The target is a bacterial carrier domain-containing protein.

Target sequence: MNDYAALRQYIIDWLDDNYHFGDAEALIQSDEMSFMDHAILDSLGFVQLILFLEQTFDMAIDRKDLSRDNFDGMAKIISYVSSHQAAKG

Starting minibinder sequence: SKTISDAIIEIIDALEEMLEEGPNDYAEEFLANIVSILDRRIKAGPESGDPLVKYLTDDVKAAVKKGQKELKKVKARKAQ

In silico complex, binder last:
Amino acid sequence: MNDYAALRQYIIDWLDDNYHFGDAEALIQSDEMSFMDHAILDSLGFVQLILFLEQTFDMAIDRKDLSRDNFDGMAKIISYVSSHQAAKG
Amino acid sequence: SKTISDAIIEIIDALEEMLEEGPNDYAEEFLANIVSILDRRIKAGPESGDPLVKYLTDDVKAAVKKGQKELKKVKARKAQ
């Protein structure tokens, strides 16, 4: 559940359930693509995503970590979750 | 566990606290974006089909108004 492809699929499914309804994979043409610059998520969408990640992966995301450098894109989100996930090693 | 409403309020409060500690371009931009988005959704109302309408509680609306006031204060300080 904590490898890159698995985390990516969780996020794709969430985006499709909440924002893009089947189109998320096509909209994300690169995992380095900014979600905000490409209107994939807005600031409210990020608040919702953070809550989803906290609940799904049993983690506490520090409000001061909420930045474009940490969360504005698929690769950044996965990197953050992977490094902060309370998963068995 | 937190609701979406709780998360919105906590984030707005944190952004306001950061802005009261001094100039902060990130916090200003994020606060401006989120209050603008929420204000549009509040004004669009339940007939818009927005699944987030149930989370636009009186407490969220109050937080949006407070955030808008904070942004006016920040802009006034910068304009001097």

Nothing here was measured in the lab: the structures and the effects on binding are all predicted by computation.

The first design makes the change I37R in the starting binder, which serves as the template, and is strongly disfavored by the calculation. I37, on binder helix 2, rests against target D42 and L44, while the arginine variant has no reliable bound pose. Arginine might seem a good partner for D42, but nonpolar contact with L44 probably matters more.

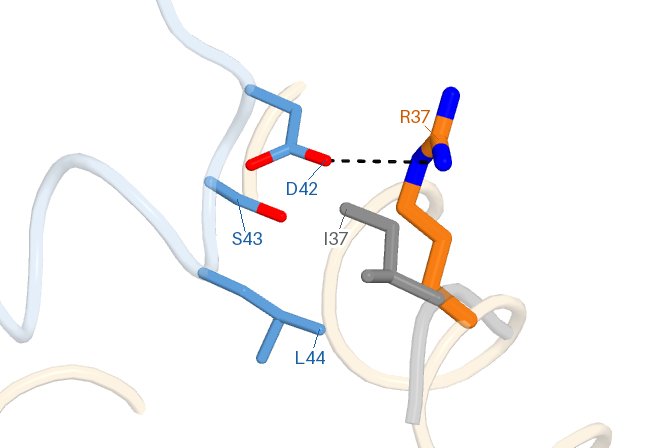
I37R beside target D42, S43 and L44, with the old side chain in gray, the new one in orange and target residues in blue. Here and below, any dashes link polar atoms that lie close in one sampled model; the text follows the consensus of the predictions, so the two can differ.

F30I is heavily disfavored as well. In the template, F30 of helix 2 lies against target S43; with isoleucine, the binder cannot be placed with confidence. Both residues are hydrophobic, which suggests that the ring's reach or flat shape is what counts.

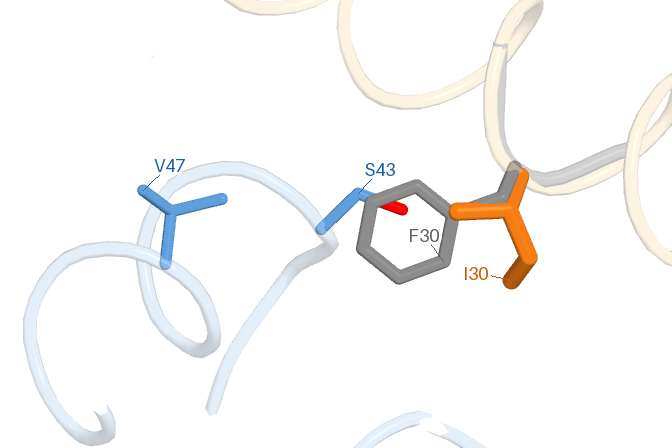
F30I laid onto the template's pose, with target S43 and V47.

With L38Y, the design falls far behind the template. Binder L38 contacts target L44 from helix 2, and the variant's placement is uncertain. Tyrosine may be too large or too polar to stand in for leucine here.

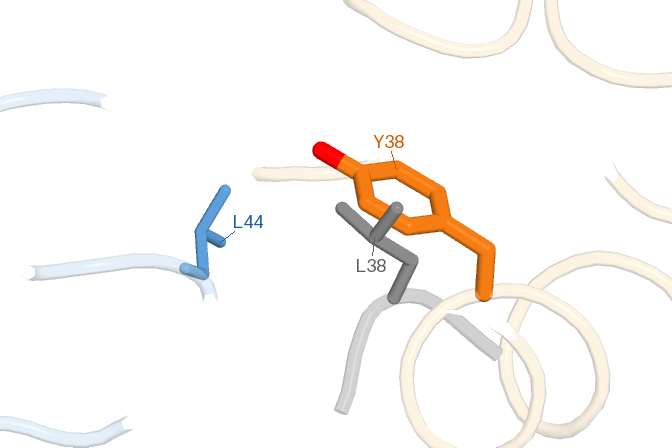
L38Y next to target L44.

The next design carries F30T, which the calculation strongly disfavors. The ring that met target S43 gives way to a small polar side chain, and no dependable complex emerges. As with isoleucine, a short, beta-branched residue probably cannot fill the space.

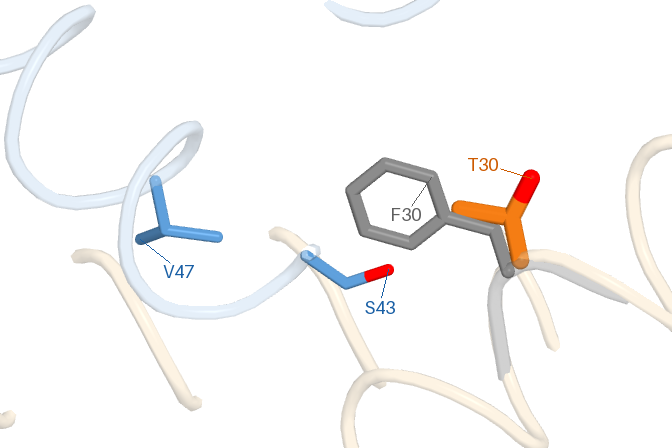
F30T superimposed on the template's pose, near target S43 and V47.

A14I is disfavored, though less severely than the preceding changes. A14, on binder helix 1, sits against target R63. The variant's pose is too uncertain to interpret, but a spot where alanine already reaches the target may have little room for more.

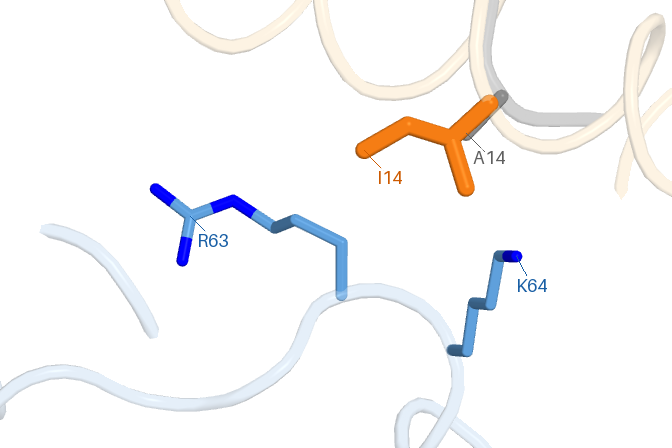
A14I with target R63 and K64.

At the same position, A14Q is disfavored by a wide margin. Glutamine replaces the methyl group touching target R63, and again the binding mode is unresolved. That both a nonpolar and a polar replacement lose points to size as a likely constraint.

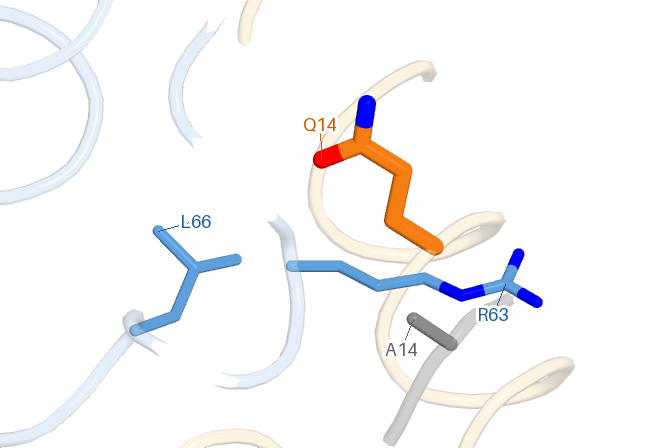
A14Q alongside target R63 and L66.

For K2W, the calculation comes out firmly against the change. K2, in the binder's N-terminal loop, contacts target L51 and makes a backbone hydrogen bond to target Q55. Tryptophan could in principle cover a leucine, yet no trustworthy pose results, perhaps because its rigid rings fit less easily than a flexible chain.

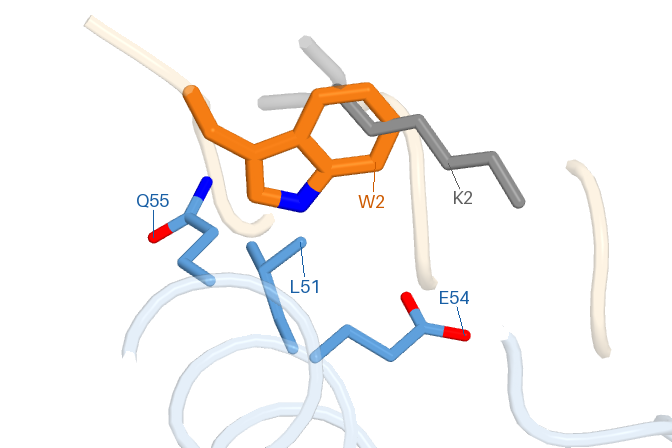
K2W overlaid on the template's pose, with target L51, E54 and Q55.

K2F is also strongly disfavored. Without a settled pose, there is no telling whether the contacts with target L51 and Q55 survive. Both aromatic replacements remove a positive charge near target E54, which may contribute to the loss.

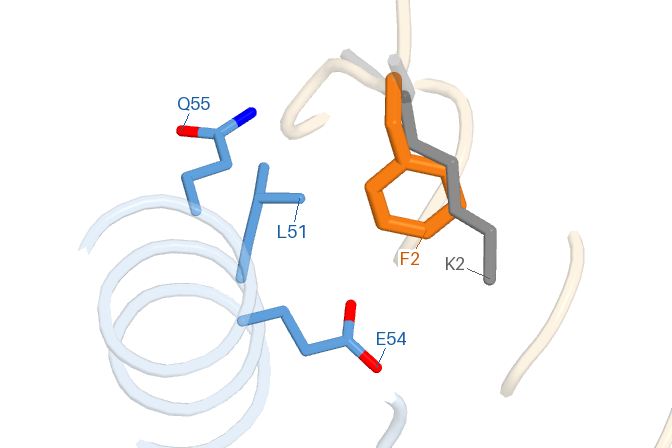
K2F placed on the template's pose, beside target L51, E54 and Q55.

The I11D design fares much worse than the template. I11 extends from binder helix 1 to target V47, R63 and L66, whereas the aspartate variant has no clear docking position. Any attraction to R63 is probably outweighed by the cost of putting a charge beside two nonpolar side chains.

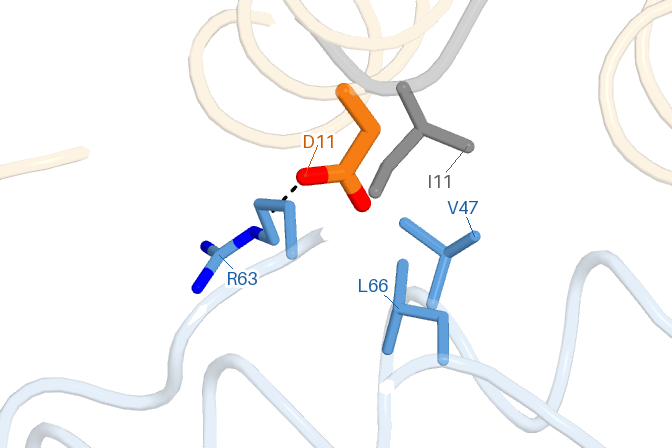
I11D among target V47, R63 and L66.

N33Y, on helix 2, is sharply disfavored by the calculation. Binder N33 only grazes target M36 and S43, and the tyrosine variant is not reliably placed. These light contacts do not explain so large a loss, though they show that a loosely engaged position need not tolerate a bigger residue.

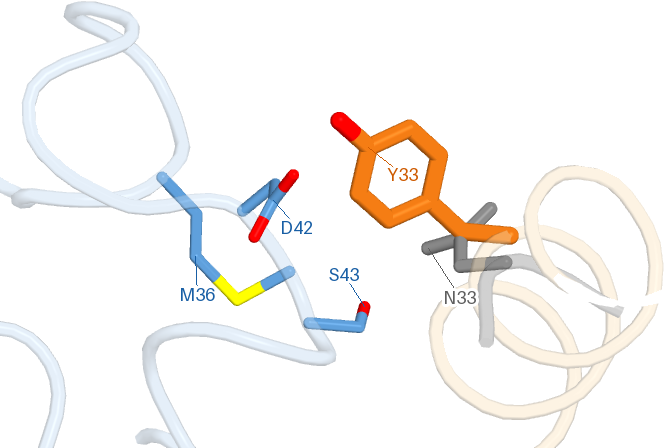
N33Y near target M36, D42 and S43.

Introducing I11R leaves the design strongly disfavored. The isoleucine that met target V47, R63 and L66 is gone, and no convincing arrangement takes its place. Repulsion from R63 may play a part, but since both charges lose here, a need for a hydrophobic residue is the simpler reading.

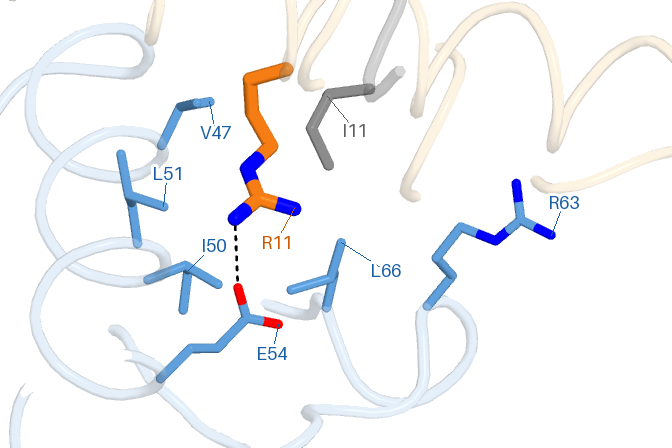
I11R with target V47, I50, L51, E54, R63 and L66.

L56Y is strongly favored by the calculation, and this design becomes the template. L56, in a binder loop, has no consistent contact with the target. The tyrosine just brushes target L44, while binder I11 loses its contact with target L66. The contacts do not account for a gain this large; one possibility is that the ring steadies the loop next to the interface.

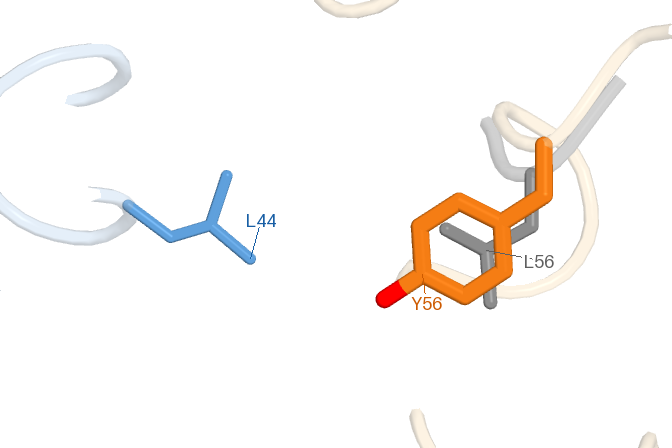
L56Y and target L44.

Y26F, added on top of L56Y, is favored and is carried forward in the template. Before the change, Y26 on binder helix 2 leans on target S67. Phenylalanine reaches target L66 and R68 as well, and contacts appear between binder I4 and target L51 and between binder F30 and target L66. Dropping the hydroxyl may let the ring settle closer and improve the seating of both helices.

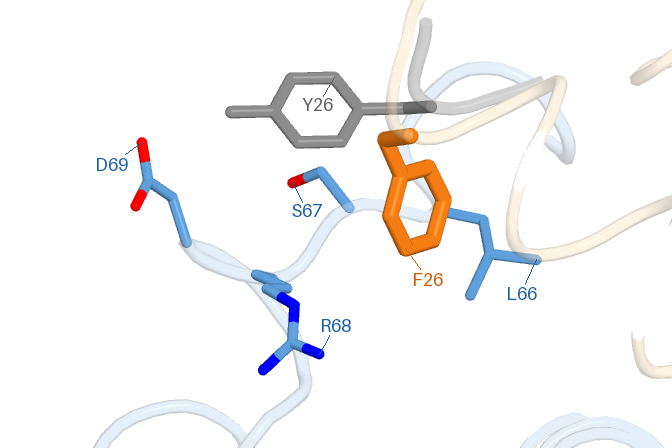
Y26F beside target L66, S67, R68 and D69.

I34L is neither favored nor disfavored against the Y26F/L56Y template, so I34 stays. Leucine keeps this helix 2 position's contacts with target S43 and L44 and adds target V47. Binder F30 gains a backbone hydrogen bond to target S43, but binder K2 loses a salt bridge to target E54. The gains and the loss may cancel, and either isomer appears to suit this largely nonpolar patch.

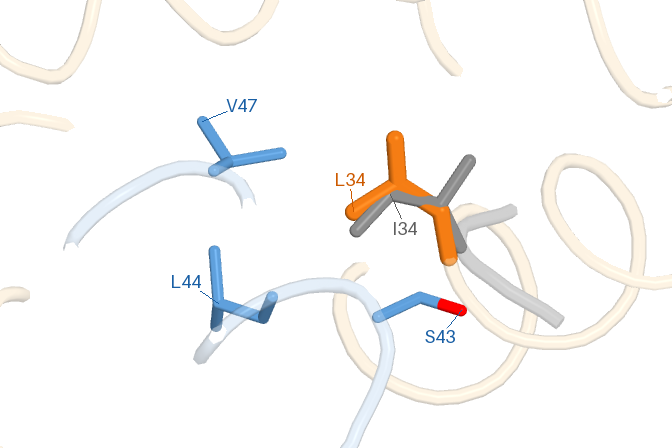
I34L with target S43, L44 and V47.

The change F30Y is disfavored. In the current template, F30 nestles among target S43, F46, V47 and L66. Tyrosine still touches S43 and hydrogen-bonds to its backbone, but gives up the hydrophobic partners, although binder I11 regains target L66. The new bond seems a poor trade for that packing. Together with F30I and F30T, this suggests that the site prefers a ring with no polar group.

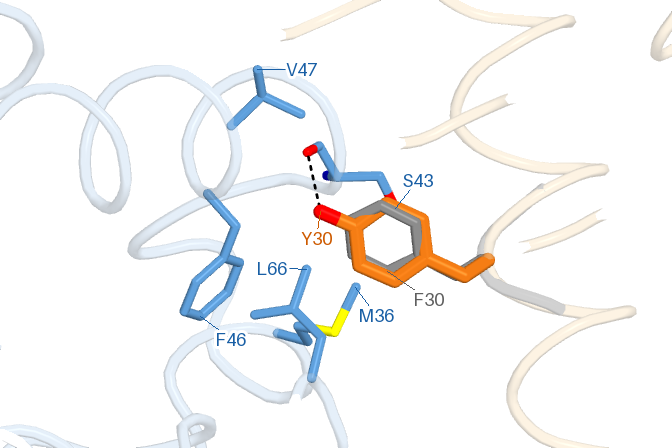
F30Y among target M36, S43, F46, V47 and L66.

L38R puts the design far below the template. Arginine still lies against target L44, as leucine does, but binder F30 loses target L66 and binder I34 loses target S43. A hydrogen bond from binder N33 to target S43 and a contact from binder I11 to target L66 apparently do not compensate. Like tyrosine at this position, a larger and more polar residue may disturb how helix 2 sits.

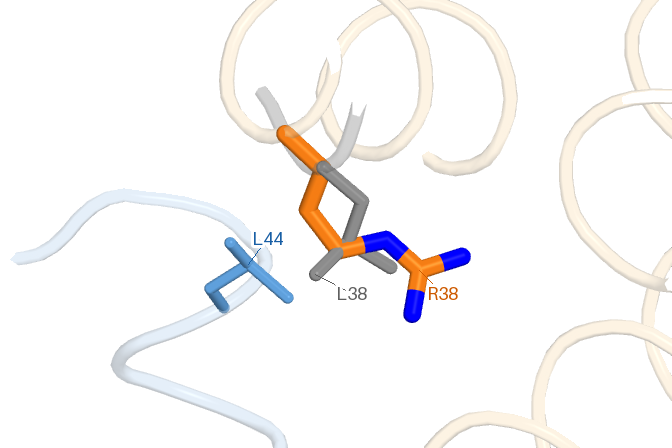
L38R next to target L44.

With K2R, the calculation shows no real preference, and the template keeps its lysine. K2 touches target L51, forms a salt bridge with target E54 and lies near the like charge of target R63. Arginine retains only the backbone hydrogen bond to target Q55. Relief from the repulsion may offset the lost contacts.

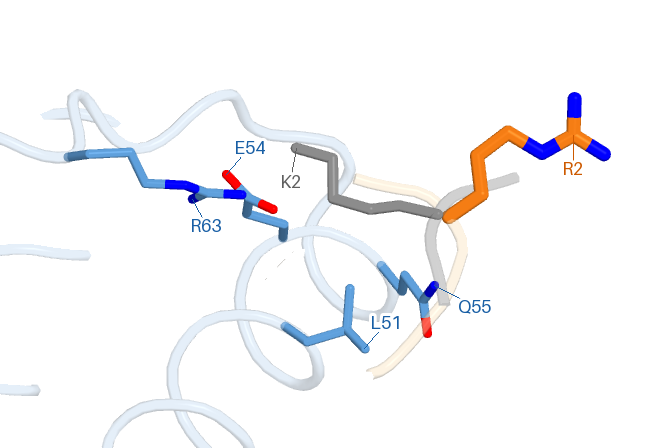
K2R with target L51, E54, Q55 and R63.

The best design overall is Y26F/L56Y, which is strongly favored over the starting binder and has a confidently predicted interface.

Final sequence: SKTISDAIIEIIDALEEMLEEGPNDFAEEFLANIVSILDRRIKAGPESGDPLVKYYTDDVKAAVKKGQKELKKVKARKAQ

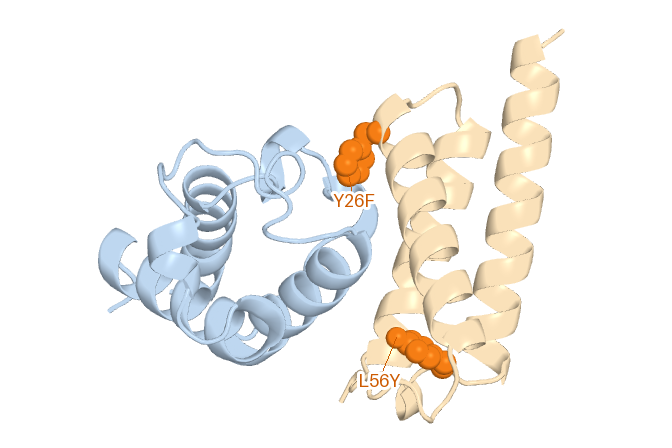
The whole final complex, with the target in pale blue, the binder in pale orange and the side chains changed by Y26F/L56Y as orange spheres.

The predictions favor a binder that covers the target's nonpolar surface with closely fitting hydrophobic side chains. Binder I8, I34, I37, L38 and L52, joined by R41, gather around target L44, while binder I11 meets target V47 and binder I4 and A7 meet target L51. Leucine serves about as well as isoleucine at binder position 34. Phenylalanine is preferred to tyrosine at binder position 30, against target F46, V47 and L66, and at position 26, along target L66 to R68. Tyrosine at binder position 56 brings the largest predicted gain despite little direct contact.

Around this core, the modelled complex pairs opposite charges: binder E10 with target R63, binder E17 and E21 with target K64, and binder E29 with target R68, though no design tests these pairs. Binder position 2, near target E54, does best with lysine or arginine, and position 14 with a small residue, alanine.

The calculations argue against charges at binder positions 11, 37 and 38, bulkier residues at 14, tyrosine at 33 or 38, aromatics at 2 and short branched side chains at 30. They also suggest that an added hydrogen bond is not worth the loss of hydrophobic packing on this surface.